Mutating a nanobody against rat prostate and testis expressed protein 14

The surface this nanobody covers on rat prostate and testis expressed protein 14 is made mostly of beta strands. It offers a hydrophobic patch of leucine, methionine and phenylalanine side chains, along with a cluster of acidic residues and a stretch rich in histidine and aromatic rings. All structures and binding outcomes here come from computation, and none has been measured.

Target sequence: LRCLECDMLNSDGICEKGNSTCEAKEDQECGILVVSQGVDILFGMQDCSSHCLNKTFHHYNLTLDFTCCHDQSLCNEF

Starting nanobody: QVQLVESGGGMVQPGGSLRLSCAASGFTHLILYMSWVRRAPGKGPEWVSTINVFFGRTNYADSVKGRFTISRDNAKNTLYLQMNSLKPEDTALYYCAALTAETLNYHWGQGTQVTVSS

In silico complex, binder last:
Amino acid sequence: LRCLECDMLNSDGICEKGNSTCEAKEDQECGILVVSQGVDILFGMQDCSSHCLNKTFHHYNLTLDFTCCHDQSLCNEF
Amino acid sequence: QVQLVESGGGMVQPGGSLRLSCAASGFTHLILYMSWVRRAPGKGPEWVSTINVFFGRTNYADSVKGRFTISRDNAKNTLYLQMNSLKPEDTALYYCAALTAETLNYHWGQGTQVTVSS
Repeated sequence: LRCLECDMLNSDGICEKGNSTCEAKEDQECGILVVSQGVDILFGMQDCSSHCLNKTFHHYNLTLDFTCCHDQSLCNEF
Repeated sequence: QVQLVESGGGMVQPGGSLRLSCAASGFTHLILYMSWVRRAPGKGPEWVSTINVFFGRTNYADSVKGRFTISRDNAKNTLYLQMNSLKPEDTALYYCAALTAETLNYHWGQGTQVTVSS
């Protein structure tokens, strides 16, 4: 399973840094993290992930949406 | 505010090892990446290594690959740099840096000196 790997997605979902792919290991899925402040998306990240939570978290005024998938290669799209 | 304090620097002979530590504190800021950057005498800053706090992915400058290992203890909020097979050219002031979500800017420590000489 190949996944998108991006160190920094901008608010439009374009990878500004580290645009690549990774091969998910047996204990991994494709992951994407999106960090928002209110309704405004600040940035995101994509990688192979061993700890998939598929949850929304809050840190003070930030919202973190952590989503994982394994249904097809490169499924962790913005 | 994020505060970063480095330690573990010192003098070592070529071929030796050191482990640097960076204690991060900051109750309101979300740290995304932590990095080591070094500044040799008379030179500008040189990036050494970075770790992603959420995914754990590590990256290294070519000059240190295979010799240095970056790691992080999430429970203690502490960054480490294990430096093996040290060379005189590794002599530098080593800074810890953290990128936070709130600012999308790096916050810097004061640095710890590493000197590799006979």

In the starting model, the binder's CDR1 reaches from target H59 and Y60 to F43 and M45. CDR2 covers the patch around target L33 and extends to the acidic E5 and D47, while CDR3 rests against target F43 and L62. Each mutant is built on the best design so far and compared with it.

The first mutant combines R57->K in CDR2 with L99->P in CDR3. Binder R57 lies against target E5 and D47 and forms salt bridges with both, while L99 only grazes target M8. The pair is predicted to be tolerated, with no real gain, and is not kept. The lysine holds the bridge to E5 alone, and the proline has no stable partner. CDR1 also rearranges, with binder H29 meeting target F57 and binder T28 letting go of target H59 and Y60. Neither mutation's share can be separated here.

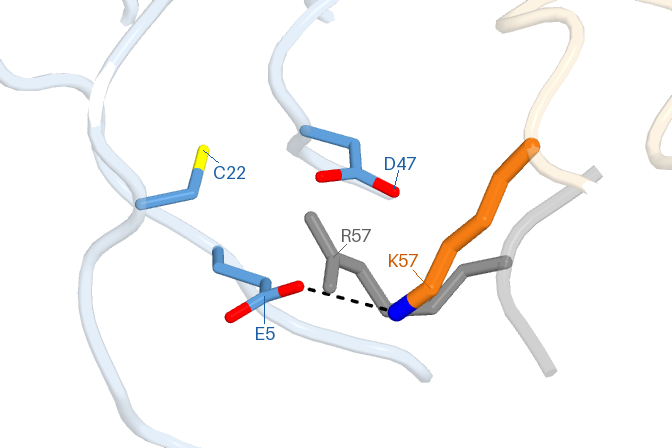
R57->K is shown with target E5, C22 and D47, with the old side chain in gray, the new one in orange and target residues in blue. Only one of the repeated predictions is pictured each time, with dashes for its possible hydrogen bonds; some don't hold up in repeat predictions, and the text doesn't count them.

F55->M replaces a CDR2 ring that sits against target G31, L33, M45, D47, S49 and F66. This is predicted to be damaging. The mutant cannot be placed reliably on the target, so its contacts are unknown. A flexible methionine may be a poor substitute for a flat ring here, even though both are hydrophobic.

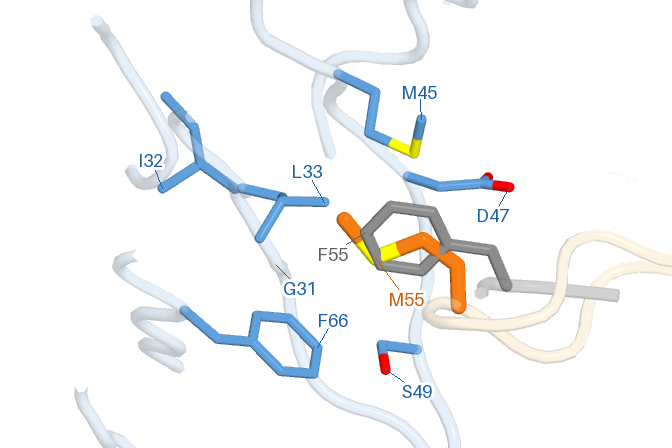
F55->M is shown among target G31, I32, L33, M45, D47, S49 and F66.

Next comes R57->K alone, changing the arginine that pairs with target E5 and D47. The swap is predicted to be tolerated but brings no improvement, so the starting design stays. Lysine rests on target E5 and bridges to E5 and D7. The acidic cluster seems able to accommodate a positive charge in more than one arrangement.

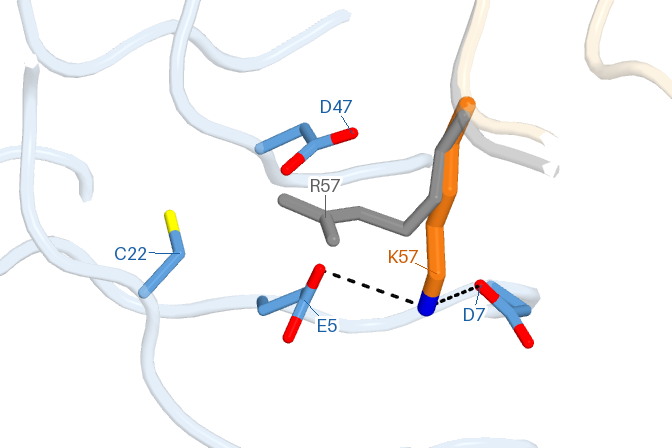
R57->K appears beside target E5, D7, C22 and D47.

Binder N52, in CDR2, makes only glancing contact with target M45. The mutation N52->V is predicted to be damaging, and no dependable model of the complex emerges. So light a contact does not explain the loss. Possibly the small polar asparagine supports the loop's shape in a way that branched, nonpolar valine cannot.

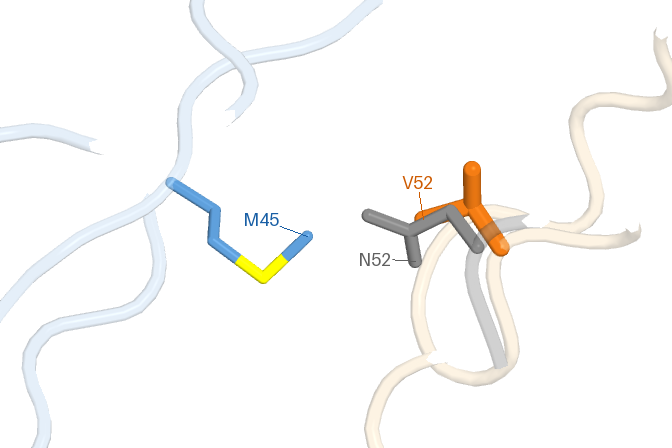
N52->V is drawn with target M45.

In CDR1, L30->T changes a leucine nestled against target H59, L62 and L64. The prediction is that this is damaging, and the binder's position becomes uncertain. Threonine is shorter and more polar, so it probably covers those target leucines less well.

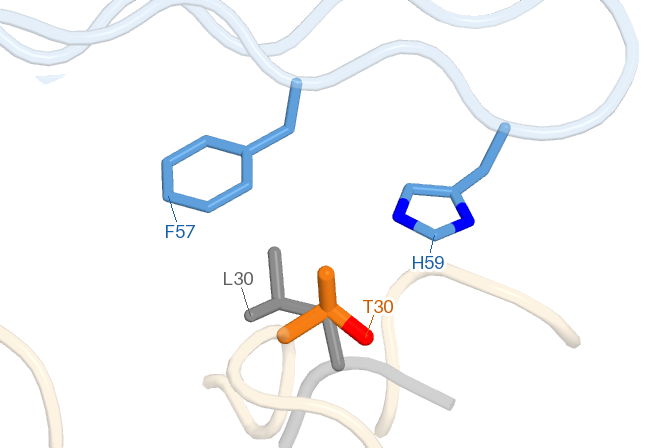
L30->T is shown with target F57 and H59, with the old binder superimposed on the new pose.

F55->G removes the whole side chain that lies on target G31, L33, M45, D47, S49 and F66. It is predicted to be tolerated, about level with the starting design, and is not carried forward. Glycine just brushes target S50 and the binder shifts, bringing its L30 onto target L33 and F57 and its H29 onto target H59. Glycine may permit a compensating fit that methionine does not. A neutral result can therefore conceal a different way of binding.

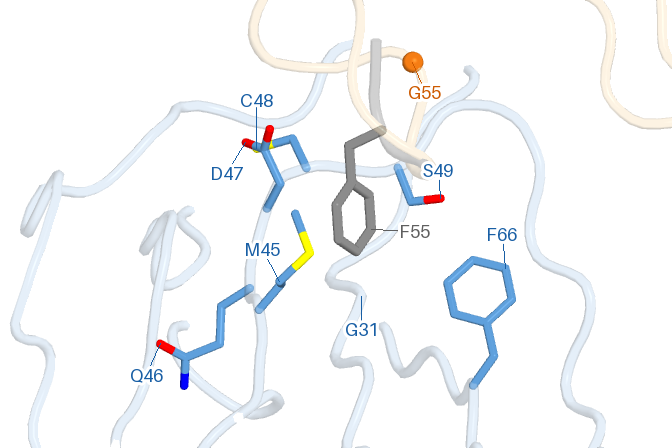
F55->G is shown with target G31, M45, Q46, D47, C48, S49 and F66.

The neighboring CDR2 residue, F54, contacts target L33 and L64. F54->K is predicted to be severely damaging. There is no trustworthy pose to inspect, but a likely cause is the cost of burying a charge against leucines while also giving up the ring.

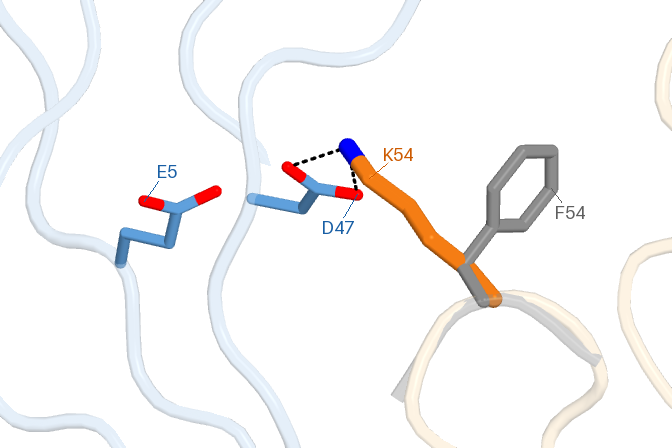
F54->K appears with target E5 and D47, with the old binder overlaid on the new pose.

F54->M puts methionine in place of that same ring on target L33 and L64. This mutant is predicted to be damaging, and its placement is also unresolved. Taken with the lysine result, it suggests that hydrophobic character alone is insufficient and that the site prefers an aromatic shape.

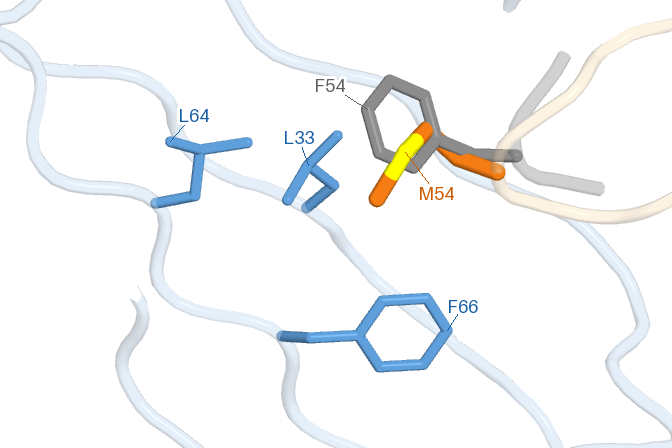
F54->M is drawn with target L33, L64 and F66.

R57->E puts glutamate where the binder's arginine pairs with target E5 and D47. The charge reversal is predicted to be strongly damaging and leaves no reliable complex. Repulsion from the acidic cluster is the natural inference, especially since lysine is tolerated at this position.

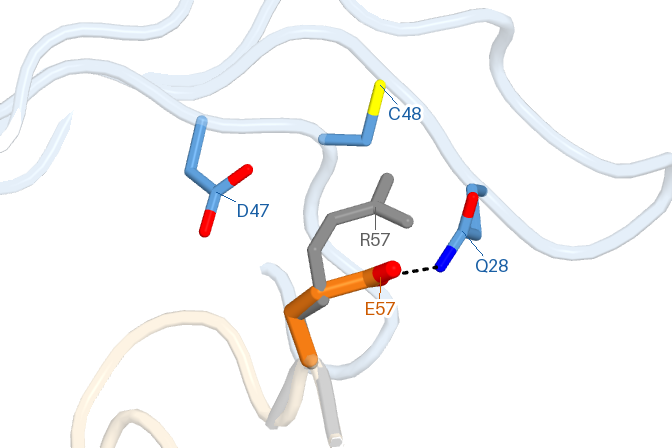
R57->E is shown with target Q28, D47 and C48, with the old binder aligned to the new pose.

F54->Y adds a hydroxyl to the binder ring that touches target L33 and L64. It is predicted to be highly advantageous, and this mutant becomes the best design so far. Tyrosine keeps those contacts, reaches target F57 and F66, and makes a backbone hydrogen bond with target S49. Elsewhere, binder F27, H29 and F55 gain target H59, F57 and Q46 respectively, while binder T28 loses its contacts and L30 leaves target L64. Unlike lysine or methionine, tyrosine preserves the ring, and its extra reach may seat it better among the target's aromatics.

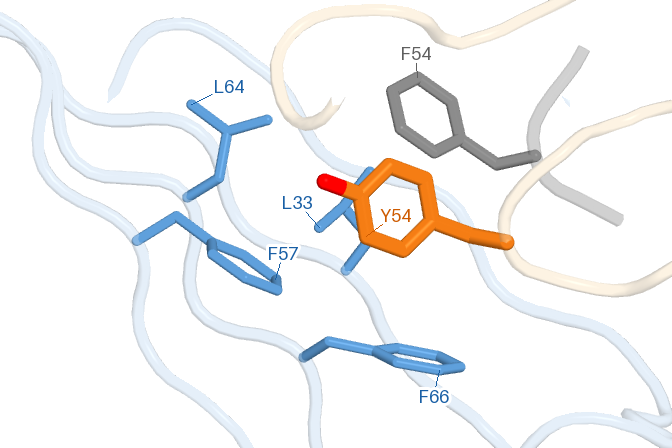
F54->Y is shown among target L33, F57, L64 and F66.

With Y54 in place, R57->K again changes the arginine bridging target E5 and D47. The result is predicted to be tolerated, with essentially no change, so arginine is retained. Lysine pairs with target E5 and D7 as before. Binder N74 gains contact with target H51 and binder E102 hydrogen bonds to target H59, but backbone hydrogen bonds from CDR2 to target S49 and S50 disappear. Charge seems to matter more than which basic residue supplies it.

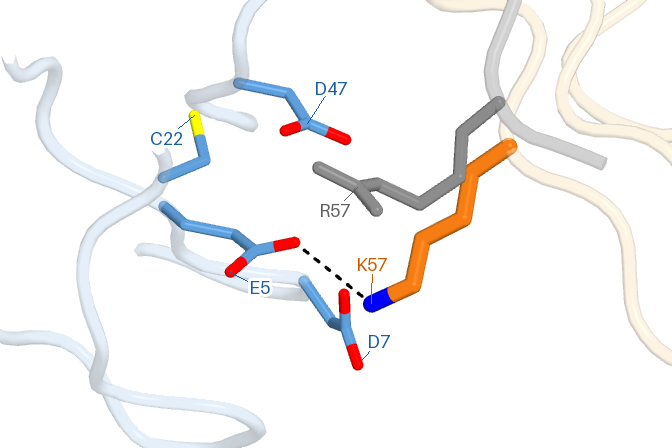
R57->K is drawn near target E5, D7, C22 and D47.

F55->W alters a residue that now contacts target G31, I32, L33, M45, Q46, D47, S49 and F66, with a main-chain hydrogen bond to target S50. Tryptophan is predicted to be very damaging, and no convincing pose is found. Its larger ring system probably does not fit where phenylalanine does, and its bulk may also prevent the shift seen with glycine.

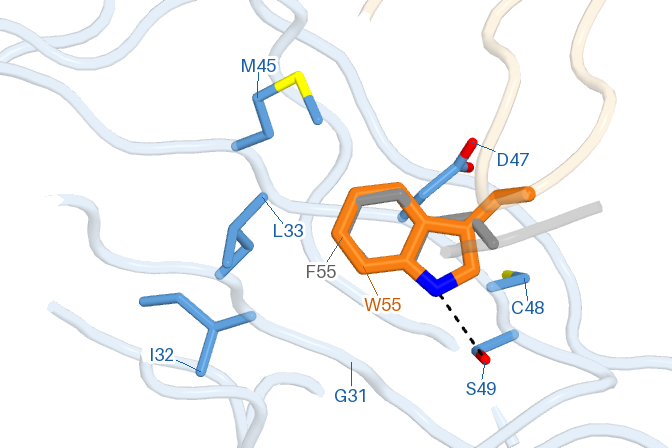
F55->W appears with target G31, I32, L33, M45, D47, C48 and S49.

In CDR3, L104->I exchanges the leucine on target F43 for its isomer. The exchange is predicted to be damaging. Isoleucine still touches F43, and binder V53 and Y54 gain backbone hydrogen bonds with target H51. However, binder F55 loses its bond to target S50, and binder R57 and E102 no longer lie against target D47 and H59 respectively. Branching closer to the backbone may nudge the whole binder, though the contacts give no clear explanation.

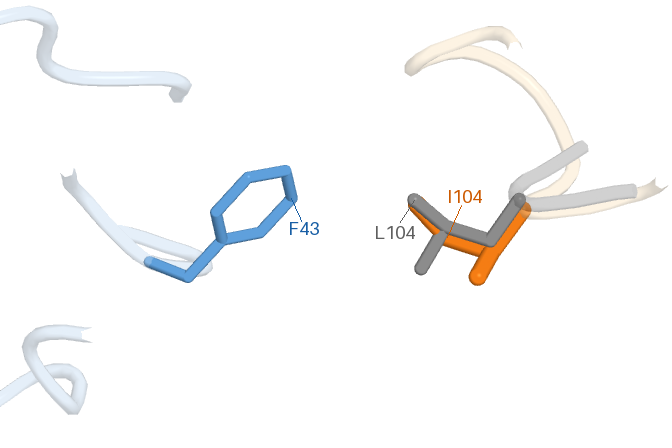
L104->I is shown beside target F43.

The next mutant pairs H29->Y in CDR1 with E102->V in CDR3. Binder H29 rests on target F57, and E102 on target H59. Together the mutations are predicted to be slightly advantageous, and both join Y54 in the best design so far. The new tyrosine lies against target F57 and H59, hydrogen bonding to H59 and to the backbone of H58. Valine only skims target H59 and L62. Binder F55 loses its bond to target S50, and binder A101 leaves target L64. The tyrosine's contacts are a plausible source of the gain, but neither mutation is tested alone, so neither can take the credit.

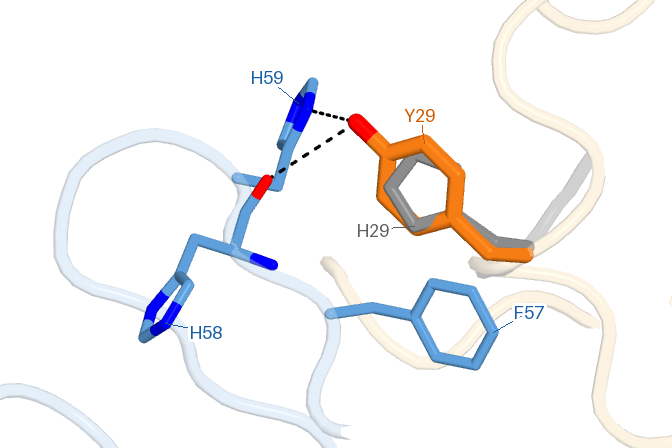
H29->Y is drawn with target F57, H58 and H59.

T103->N changes a CDR3 residue that has no consistent contact with the target. It is predicted to be advantageous and is carried forward. Asparagine has no lasting target partner either, so the contacts do not account for the gain. An effect on the loop's conformation is possible, since asparagine adopts turn geometries that threonine disfavors.

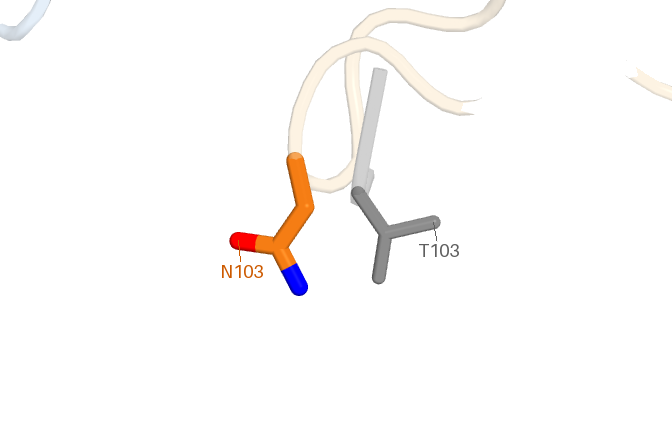
T103->N is shown with no target residue near enough to draw.

N52->W returns to the CDR2 asparagine that lightly touches target M45. This mutation is predicted to be damaging and is dropped. Tryptophan finds no stable target contact. Binder R57 adds a salt bridge to target D7, but binder Y33 comes off target M45 and binder F55 comes off target I32 and L33. As with valine, replacing the asparagine may disturb how nearby residues are presented.

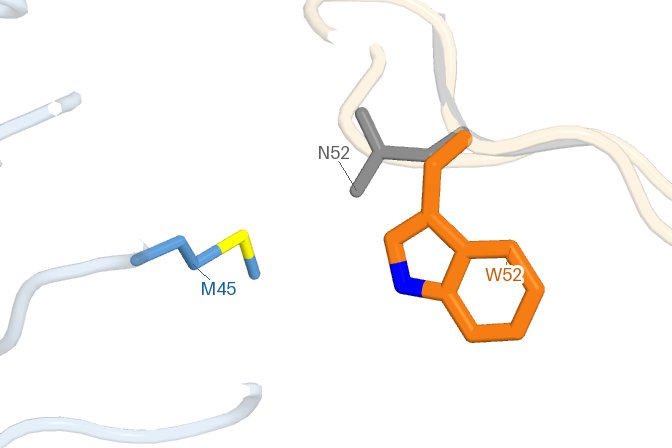
N52->W appears with target M45.

The best design overall carries H29->Y, F54->Y, E102->V and T103->N. It is predicted to be far better than the starting nanobody, and its interface is modelled with confidence.

Final sequence: QVQLVESGGGMVQPGGSLRLSCAASGFTYLILYMSWVRRAPGKGPEWVSTINVYFGRTNYADSVKGRFTISRDNAKNTLYLQMNSLKPEDTALYYCAALTAVNLNYHWGQGTQVTVSS

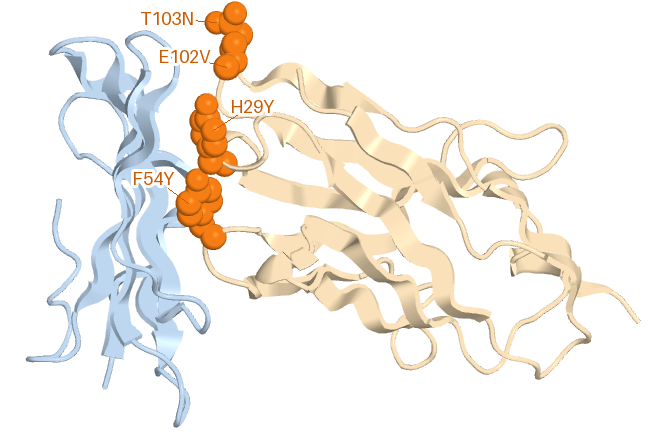
The whole final complex is shown with the target in pale blue, the binder in pale orange and side chains that differ from the start as orange spheres.

For this target, the predictions favor an aromatic pair in CDR2: tyrosine at binder position 54 against target L33, F57, L64 and F66, and phenylalanine at 55 across the strands around target L33 and M45. Glycine at 55 is tolerated in the starting design, but with a shifted pose. Binder position 57 should carry a positive charge, either arginine or lysine, for the acidic cluster of target E5, D7 and D47.

Around that core, the predictions favor leucine at binder position 30 near target H59 and at 104 on target F43, with asparagine kept at 52. Tyrosine at 29 with valine at 102 helps slightly as a pair, and asparagine at 103 helps without steady contact. Binder F27, L32, Y33 and framework N74 also touch the target, although no mutant tests them. The changes that the predictions advise against are lysine or methionine at 54, methionine or tryptophan at 55, a negative charge at 57, valine or tryptophan at 52, threonine at 30 and isoleucine at 104.